The binder covers a surface made mostly of β-strands, with neighbouring loops and a short helical stretch, on a YwqK family antitoxin from Flavobacteriaceae. It is a nanobody, and at the start its CDR3 loop lies along a strand edge and over a hydrophobic patch, while its framework and CDR2 meet the adjoining surface. All structures and binding outcomes here come from computer prediction, not measurement.

Target: MKLQTIIKILVLVPLFSFAQQSENYLELMNNLVPIDSSKIETSFNNGKPKYIGTTTYYEYMDKEYAFLTGKHIRYYKNGSRTEGVYNSWGTVLTNKYFDKNGTLISDSKTITLDTSAKNLQEFEDSDKHITFVIKSNDYKYSSDLNKWYLYLESEHTNGKKSGTWNYYLPNGELKKEKKQ

Starting binder: QVQLQESGGGLVQAGGSLRLSCAASGRTDSINTMGWFRKAPGKEREFVAAIYLPVDVIYYADSVKGRFAFSRDNAKNTVYLQMNSLKPEDTAVYYCVAREPNSSGSYLNFFRVYWGQGTQVTVSS

Structure prediction before any mutation:
């Protein structure tokens, strides 16, 4: 992958997300050799989009790896969809979930991406070499106030619940705080 | 270690049909995707069709949808691609692909990729 491609991808991602990728992580990933890419566009039988995304292929020590890169959109038959944005090396930076009416009901962003792995084999072999922290927002509808509101702020580290989870009432007041 | 063996390629007239097979062997229990890509000279790899095994969902590229049919035989770890109404534009080397997900959880979206050796499909006008 060319340096210009990396810069373009990083510019398209919010600046705070760019600052979350550690020097160790970036140095490790620069050892991968880009070799090809594929755009995947599929449709349901009625011609409406089903999945749109890009996969980028890399070679390392005679092995080939596929990474989800850029923006990925998955549509469901009921009209809901998910949108993800991935960096050049398959790491999710943002995710959004929309219900069948097009309402944003959940979103998340990566706030930490770091690794202690010294090479790609250690990185691939075990999740104990990776630090990957995601903050998420979940929204609910209040019929009393006739509006959508932030219901839950949560955090996950390497896929497991972490940090402090804040639950809110429709009026915005803190309902519950749960330390994980 | 996963090995993929394709068969069924060849030369066929436009409008004709071919059936490709791909048998997987070795350590196949961690594979979650099997499918087909094709490569013509001077072009990038083109997705053709694949199955996502955990939920048994099949995907087709728009360029082949309605003409190609993907199927599998679970007992034999084999996938098939029935190619009908072939066009000269379908001429390519067809590769079977298998993907093994990374063990580090749902937030790392990269896969170890295994390819077959390829089988030539040539569609004459």
């Amino acid at each position: 992958m060319k340096l210009q491609t990396i810069i373009k991808i990083l510019v398209l991602v919010p600046l705070f997300s760019f600052a979350q990728q550690s020097e160790n992580y970036l140095e490790l990933m620069n050892n991968l050799v880009p070799i090809d890419s594929s755009k995947i566009e599929t449709s349901f039988n009625n011609g409406k989009p089903k999945y749109i995304g890009t996969t980028t292929y890399y070679e390392y020590m005679d092995k080939e790896y596929a990474f989800l890169t850029g923006k990925h959109i998955r549509y469901y038959k009921n009209g809901s969809r998910t949108e993800g944005v991935y960096n050049s090396w398959g790491t999710v930076l943002t995710n959004k979930y929309f219900d069948k009416n097009g309402t944003l009901i959940s979103d998340s962003k990566t706030i930490t991406l770091d690794t202690s792995a010294k090479n790609l084999q250690e990185f691939e072999d075990s999740d104990k070499h990776i630090t990957f922290v995601i903050k998420s927002n979940d929204y609910k509808y209040s019929s009393d106030l006739n509006k959508w509101y932030l219901y839950l702020e949560s955090e996950h580290t390497n896929g497991k619940k972490s940090g402090t989870w804040n639950y809110y009432l429709p009026n915005g007041e803190l309902k519950k705080e749960k330390k994980q | 270690q996963v090995q993929l063996q394709e068969s069924g390629g060849g030369l066929v007239q436009a409008g004709g049909s071919l059936r490709l097979s791909c048998a997987a062997s070795g350590r196949t229990d961690s594979i979650n995707t099997m499918g087909w890509f094709r490569k013509a000279p001077g072009k990038e790899r083109e997705f053709v069709a694949a199955i996502y095994l955990p939920v048994d969902v099949i995907y087709y590229a728009d360029s082949v949808k309605g003409r190609f049919a993907f199927s599998r035989d679970n007992a034999k770890n084999t996938v098939y691609l029935q190619m009908n109404s072939l066009k000269p534009e379908d001429t390519a080397v067809y590769y079977c692909v298998a993907r093994e997900p990374n063990s580090s959880g749902s937030y790392l979206n990269f896969f170890r990729v295994y390819w077959g050796q390829g089988t030539q499909v040539t569609v004459s006008s």

Numbering is sequential along each chain, not by an antibody scheme. Every swap is in the binder, and each variant is built on and compared with the best design so far, the incumbent.

## Position 105

G105N replaces a CDR3 glycine with no steady target contact. Should we expect the binder to improve? Yes, improvement is predicted, and this variant becomes the incumbent.

Asn105 rests against target Phe132. Nearby, binder Asn102, Ser103 and Tyr107 gain hydrogen bonds to target Glu124, Asp127 and Val92 respectively. Replacing a flexible glycine may help settle the whole loop.

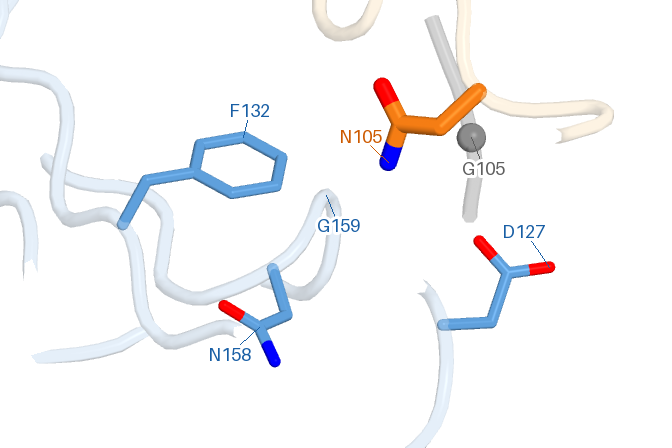
G105N near target Asp127 and Phe132, with the old side chain gray, the new one orange and target residues blue. The close-ups each come from a single predicted structure, whose polar contacts are dashed; a bond that most other predictions lack is treated as absent in the text.

## Position 102

Binder Asn102 hydrogen-bonds to the backbone of target Glu124. Does N102L favour binding or disfavour it? The prediction favours it, so leucine joins the incumbent.

Leu102 lies against target Tyr65 and Glu124, and its backbone bonds to target Ser126. Covering the tyrosine ring with a nonpolar side chain probably outweighs the lost bond.

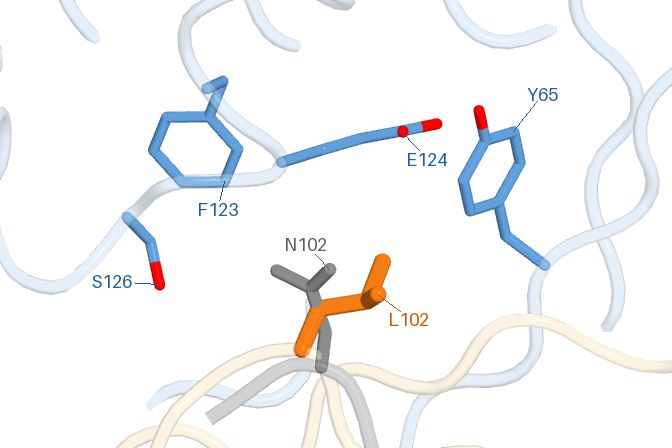
N102L beside target Tyr65, Glu124 and Ser126.

## Positions 99 and 110

Binder Arg99 hydrogen-bonds to target Tyr57, and binder Phe110 sits against target Phe67 and Phe123. What do R99S and F110G together do to binding? They are predicted to impair it.

Ser99 has no steady contact, and Gly110 only grazes target Ala66 and Phe67. Emptying the space between the aromatic rings is a plausible cost, though the swaps are not separated.

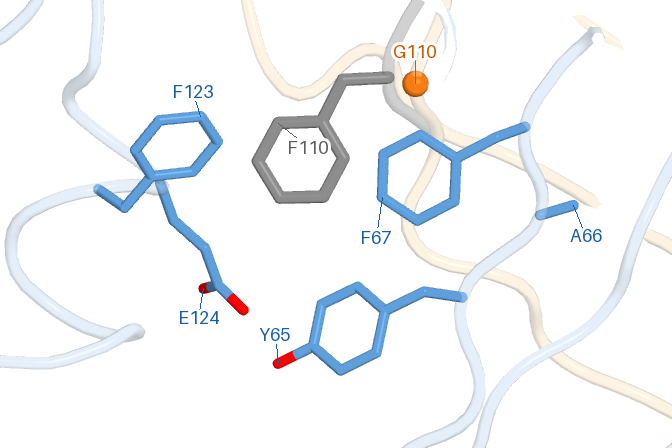
F110G among target Ala66, Phe67 and Phe123.

## Positions 103 and 110

S103D replaces a serine bonded to target Asp127, and F110Y adds a hydroxyl to the ring touching target Phe67 and Phe123. How does this variant compare with the incumbent? It is predicted to bind far worse.

Asp103 meets Asp127 without the hydrogen bond, bringing like charges together. Tyr110 keeps its aromatic neighbours, reaches target Trp89 and Gly90, and bonds to target Thr91. Repulsion is a likely cause, but burying the hydroxyl could also cost something.

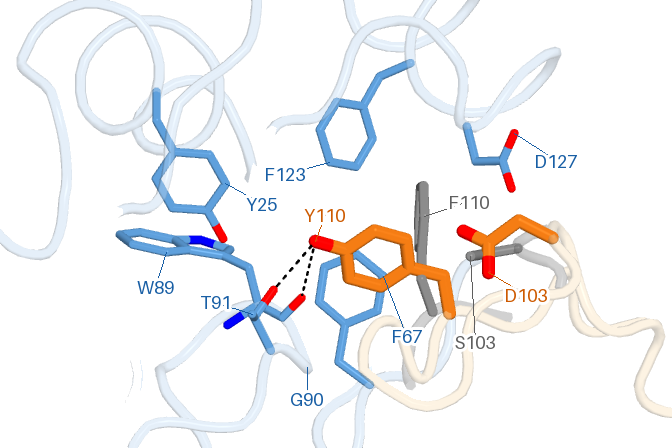
F110Y and S103D with target Phe67, Trp89, Thr91, Phe123 and Asp127.

## Position 104

Binder Ser104 bonds to target Asp127 through both backbone and side chain. How should we rate S104A? It is most likely neutral for predicted binding, and the incumbent stays.

Ala104 keeps the backbone bond, which suggests that this hydroxyl is dispensable.

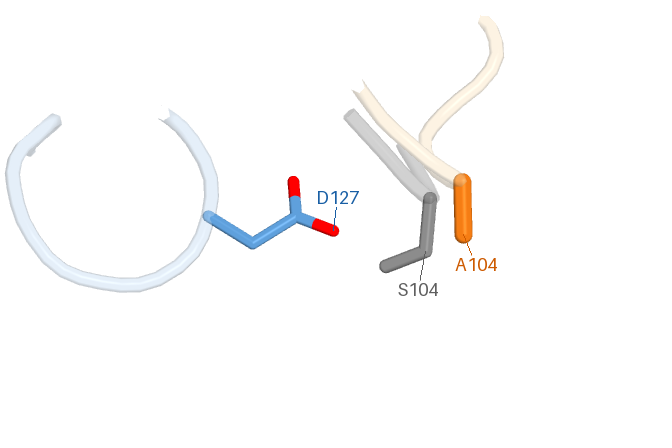
S104A next to target Asp127.

## Position 107

Binder Tyr107 pairs backbones with target Val92 and touches target Val92, Phe132 and Ile134. Should we expect Y107N to improve the binder? No meaningful change is predicted, so tyrosine remains.

Asn107 preserves all these contacts, apparently without needing a ring.

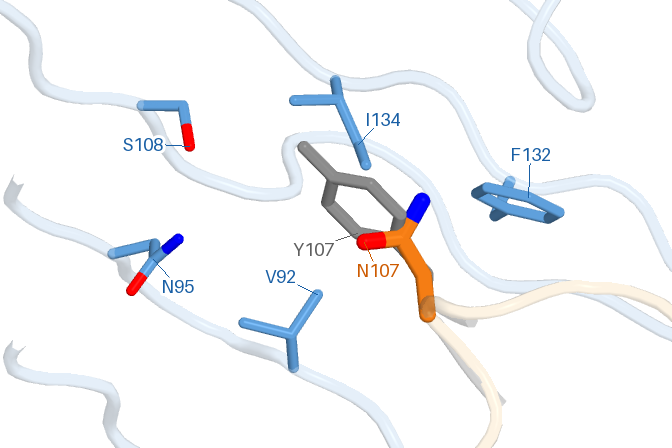
Y107N with target Val92, Phe132 and Ile134.

## Positions 103 and 108

S103A removes the hydroxyl bonded to target Asp127, while L108Y replaces a leucine nestled against target Thr91, Ile130 and Phe132. Does the pair favour binding or disfavour it? The prediction disfavours it.

Ala103 merely brushes target Ser126 and Asp127. Tyr108 keeps the leucine's partners, adds Ser126 and bonds to Asp127 itself. That bond may be a poor substitute for the serine's, or the larger ring may fit less well.

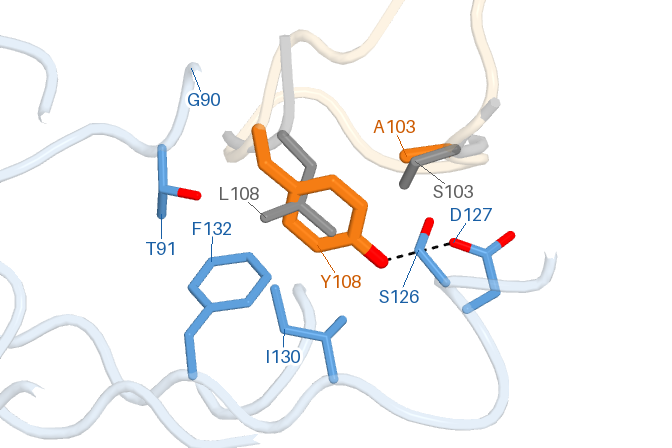
L108Y and S103A near target Thr91, Asp127, Ile130 and Phe132.

## Position 103

S103V alone replaces the serine bonded to target Asp127. What does it do to binding? It is expected to impair it.

Val103 makes only a glancing contact with target Ser126. Binder Leu102 and Ser104 also lose their backbone bonds to Ser126 and Asp127. This single swap suggests that the serine anchors the turn, consistent with the declines in the variants carrying aspartate or alanine here.

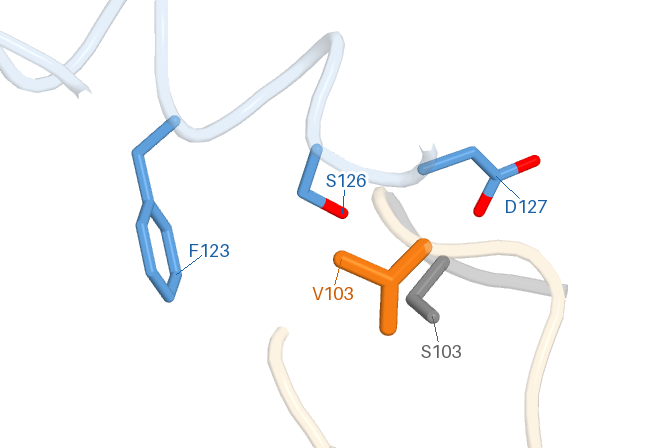
S103V beside target Ser126 and Asp127.

## Position 107 with valine

Y107V puts a small branched residue where tyrosine meets target Val92, Phe132 and Ile134. How does it compare with the incumbent? It is predicted to bind comparably and is not kept.

Val107 retains the backbone pairing with Val92 and still touches Phe132 and Ile134. As with asparagine, the backbone seems to matter more than the side chain.

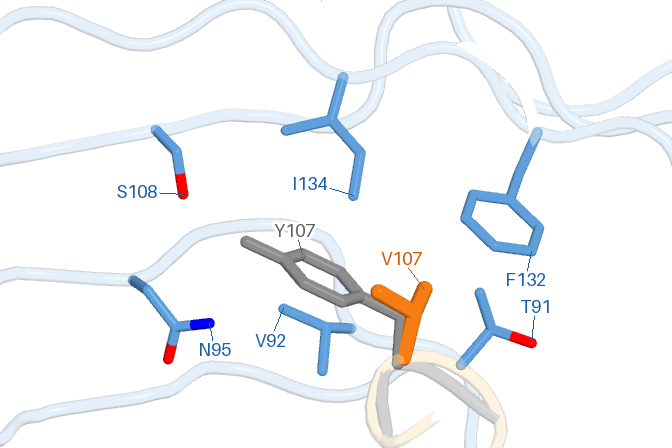
Y107V with target Val92, Phe132 and Ile134.

## Position 110

F110W enlarges the ring lying against target Phe67 and Phe123. How should we rate it? The prediction is most likely neutral, and the incumbent stands.

Trp110 keeps both partners and extends to target Glu124 and Ser126. The site evidently has room for more bulk but does not reward it.

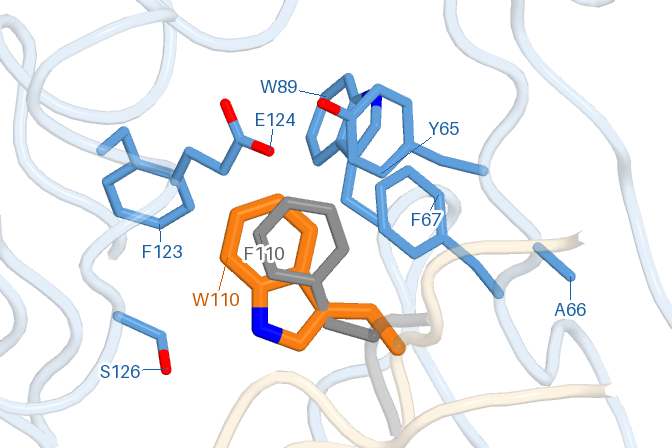
F110W among target Phe67, Phe123, Glu124 and Ser126.

## Position 111

Binder Phe111 covers target Ala66 and pairs with its backbone. With F111V, should we expect improvement? No, a large decline is predicted.

Val111 keeps both interactions, while binder Asn109 trades its backbone pairing with target Leu68 for a side-chain bond. These small shifts hardly explain so large a drop. The ring may shield the strand edge or support the loop's shape.

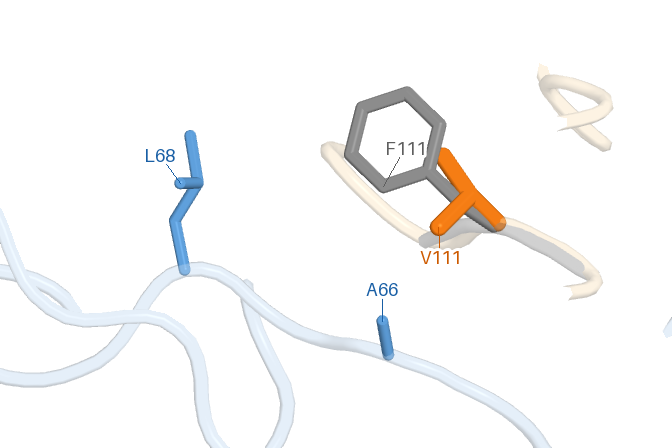
F111V beside target Ala66 and Leu68.

## Positions 109 and 110

Binder Asn109 touches target Leu68 and Gly90 and bonds to their backbones, while binder Phe110 meets target Phe67 and Phe123. Do N109G and F110I favour binding or disfavour it? They are predicted to favour it, and both enter the incumbent.

Gly109 keeps the backbone bonds. Ile110 contacts Phe67, Phe123 and Gly90, and binder Phe111 regains contact with Leu68, although binder Arg99 and Leu102 lose their bonds to target Tyr57 and Ser126. Smaller residues may let the loop seat more snugly, but neither swap can be credited alone.

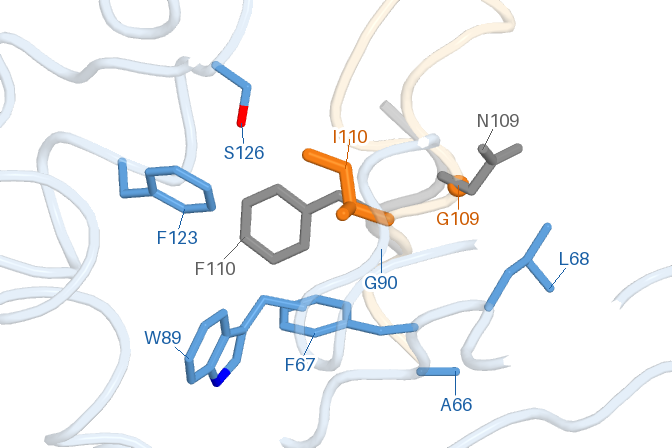
F110I and N109G with target Phe67, Leu68, Gly90 and Phe123.

## Positions 59 and 112

In CDR2, binder Tyr59 touches target Thr42, Lys50 and Tyr51 and bonds to target Arg74. Binder Arg112 lies along target Lys63 and Tyr65. What do Y59F and R112W do to binding? They are predicted to impair it severely.

The binder docks differently, with Phe59 now against target Lys63, Tyr65, Gln121 and Glu124, and Trp112 bonded to the Glu124 backbone. Either swap could have unsettled the original arrangement.

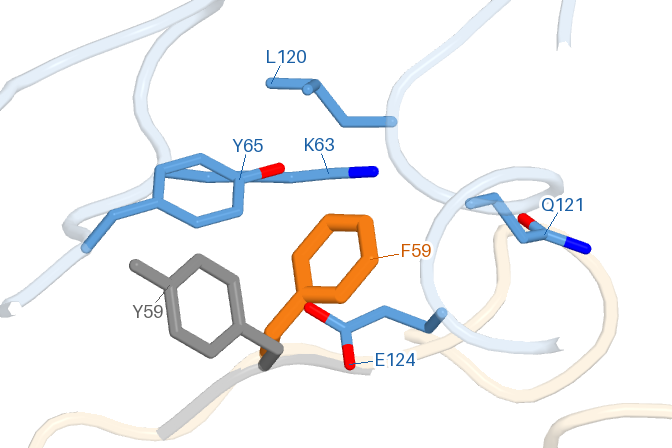
Y59F, with the earlier binder superimposed, near target Lys63, Tyr65, Gln121 and Glu124.

## Positions 52 and 107

Y52I changes a CDR2 tyrosine with no steady target contact, and Y107N changes the one meeting target Val92, Phe132 and Ile134. How does this variant compare with the incumbent? Predicted binding is comparable, so neither swap is kept.

Ile52 also lacks steady contact, and Asn107 again preserves the tyrosine's interactions, which probably explains the tie.

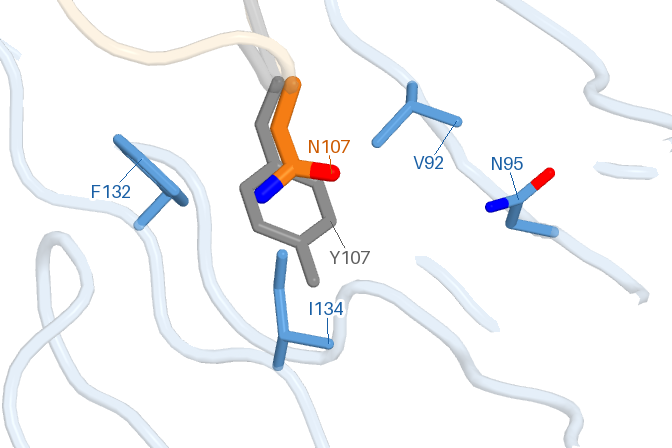
Y107N near target Val92, Phe132 and Ile134.

## Position 113

Binder Val113 contacts target Tyr57, Glu64, Tyr65 and Ala66, pairing backbones with Glu64. How should we rate V113F? It is predicted to be about neutral, and valine stays.

Phe113 has the same partners and backbone pairing, so valine probably already covers the useful surface.

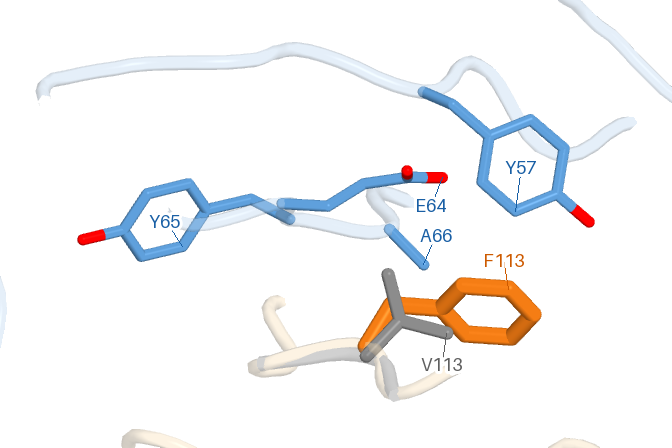
V113F with target Tyr57, Glu64, Tyr65 and Ala66.

## Position 59

Y59H replaces the tyrosine that touches target Thr42, Lys50 and Tyr51 and bonds to target Arg74. Should we expect improvement? No meaningful change is predicted, and the incumbent remains.

His59 keeps the ring contacts and bonds to Thr42 instead of Arg74. The Arg74 bond therefore looks replaceable, at least by another polar ring.

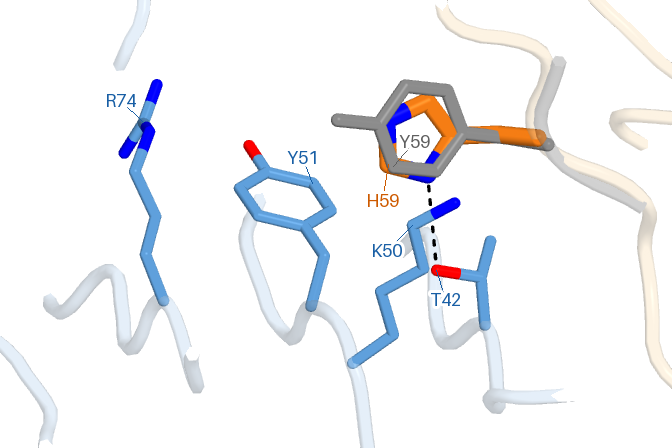
Y59H among target Thr42, Lys50, Tyr51 and Arg74.

## What this target wants

The best design carries G105N, N102L, N109G and F110I. It has a confidently modelled interface and is predicted to bind far better than the starting nanobody.

Final binder: QVQLQESGGGLVQAGGSLRLSCAASGRTDSINTMGWFRKAPGKEREFVAAIYLPVDVIYYADSVKGRFAFSRDNAKNTVYLQMNSLKPEDTAVYYCVAREPLSSNSYLGIFRVYWGQGTQVTVSS

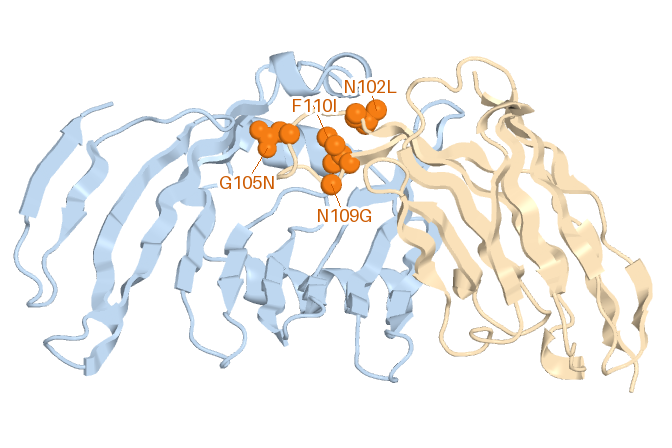
The final complex, with the target pale blue, the binder pale orange and side chains that differ from the start as orange spheres.

The predictions favour a CDR3 whose backbone pairs with the target: binder 107 with Val92, 109 with Leu68 and Gly90, 111 with Ala66, and 113 with Glu64. Side chains can vary at 107 and 113, but 111 prefers phenylalanine to valine.

They also favour nonpolar cover, with binder Leu102 on target Tyr65 and a substantial hydrophobic residue at 110 against target Phe67 and Phe123, best as isoleucine alongside Gly109. Binder Asn105 and Leu108 meet target Phe132. Facing target Asp127, binder 103 wants a small hydrogen-bond donor such as serine, whereas 104 tolerates alanine. Outside CDR3, tyrosine or histidine suits binder 59, and the untested framework contacts remain, including binder Arg45 with target Asp36 and binder Trp115 with target Glu64.

The clearest swaps to avoid are S103V and F111V. An acid at 103, glycine or tyrosine at 110, tyrosine at 108 and Y59F with R112W also merit caution, though their predicted declines come only from paired swaps.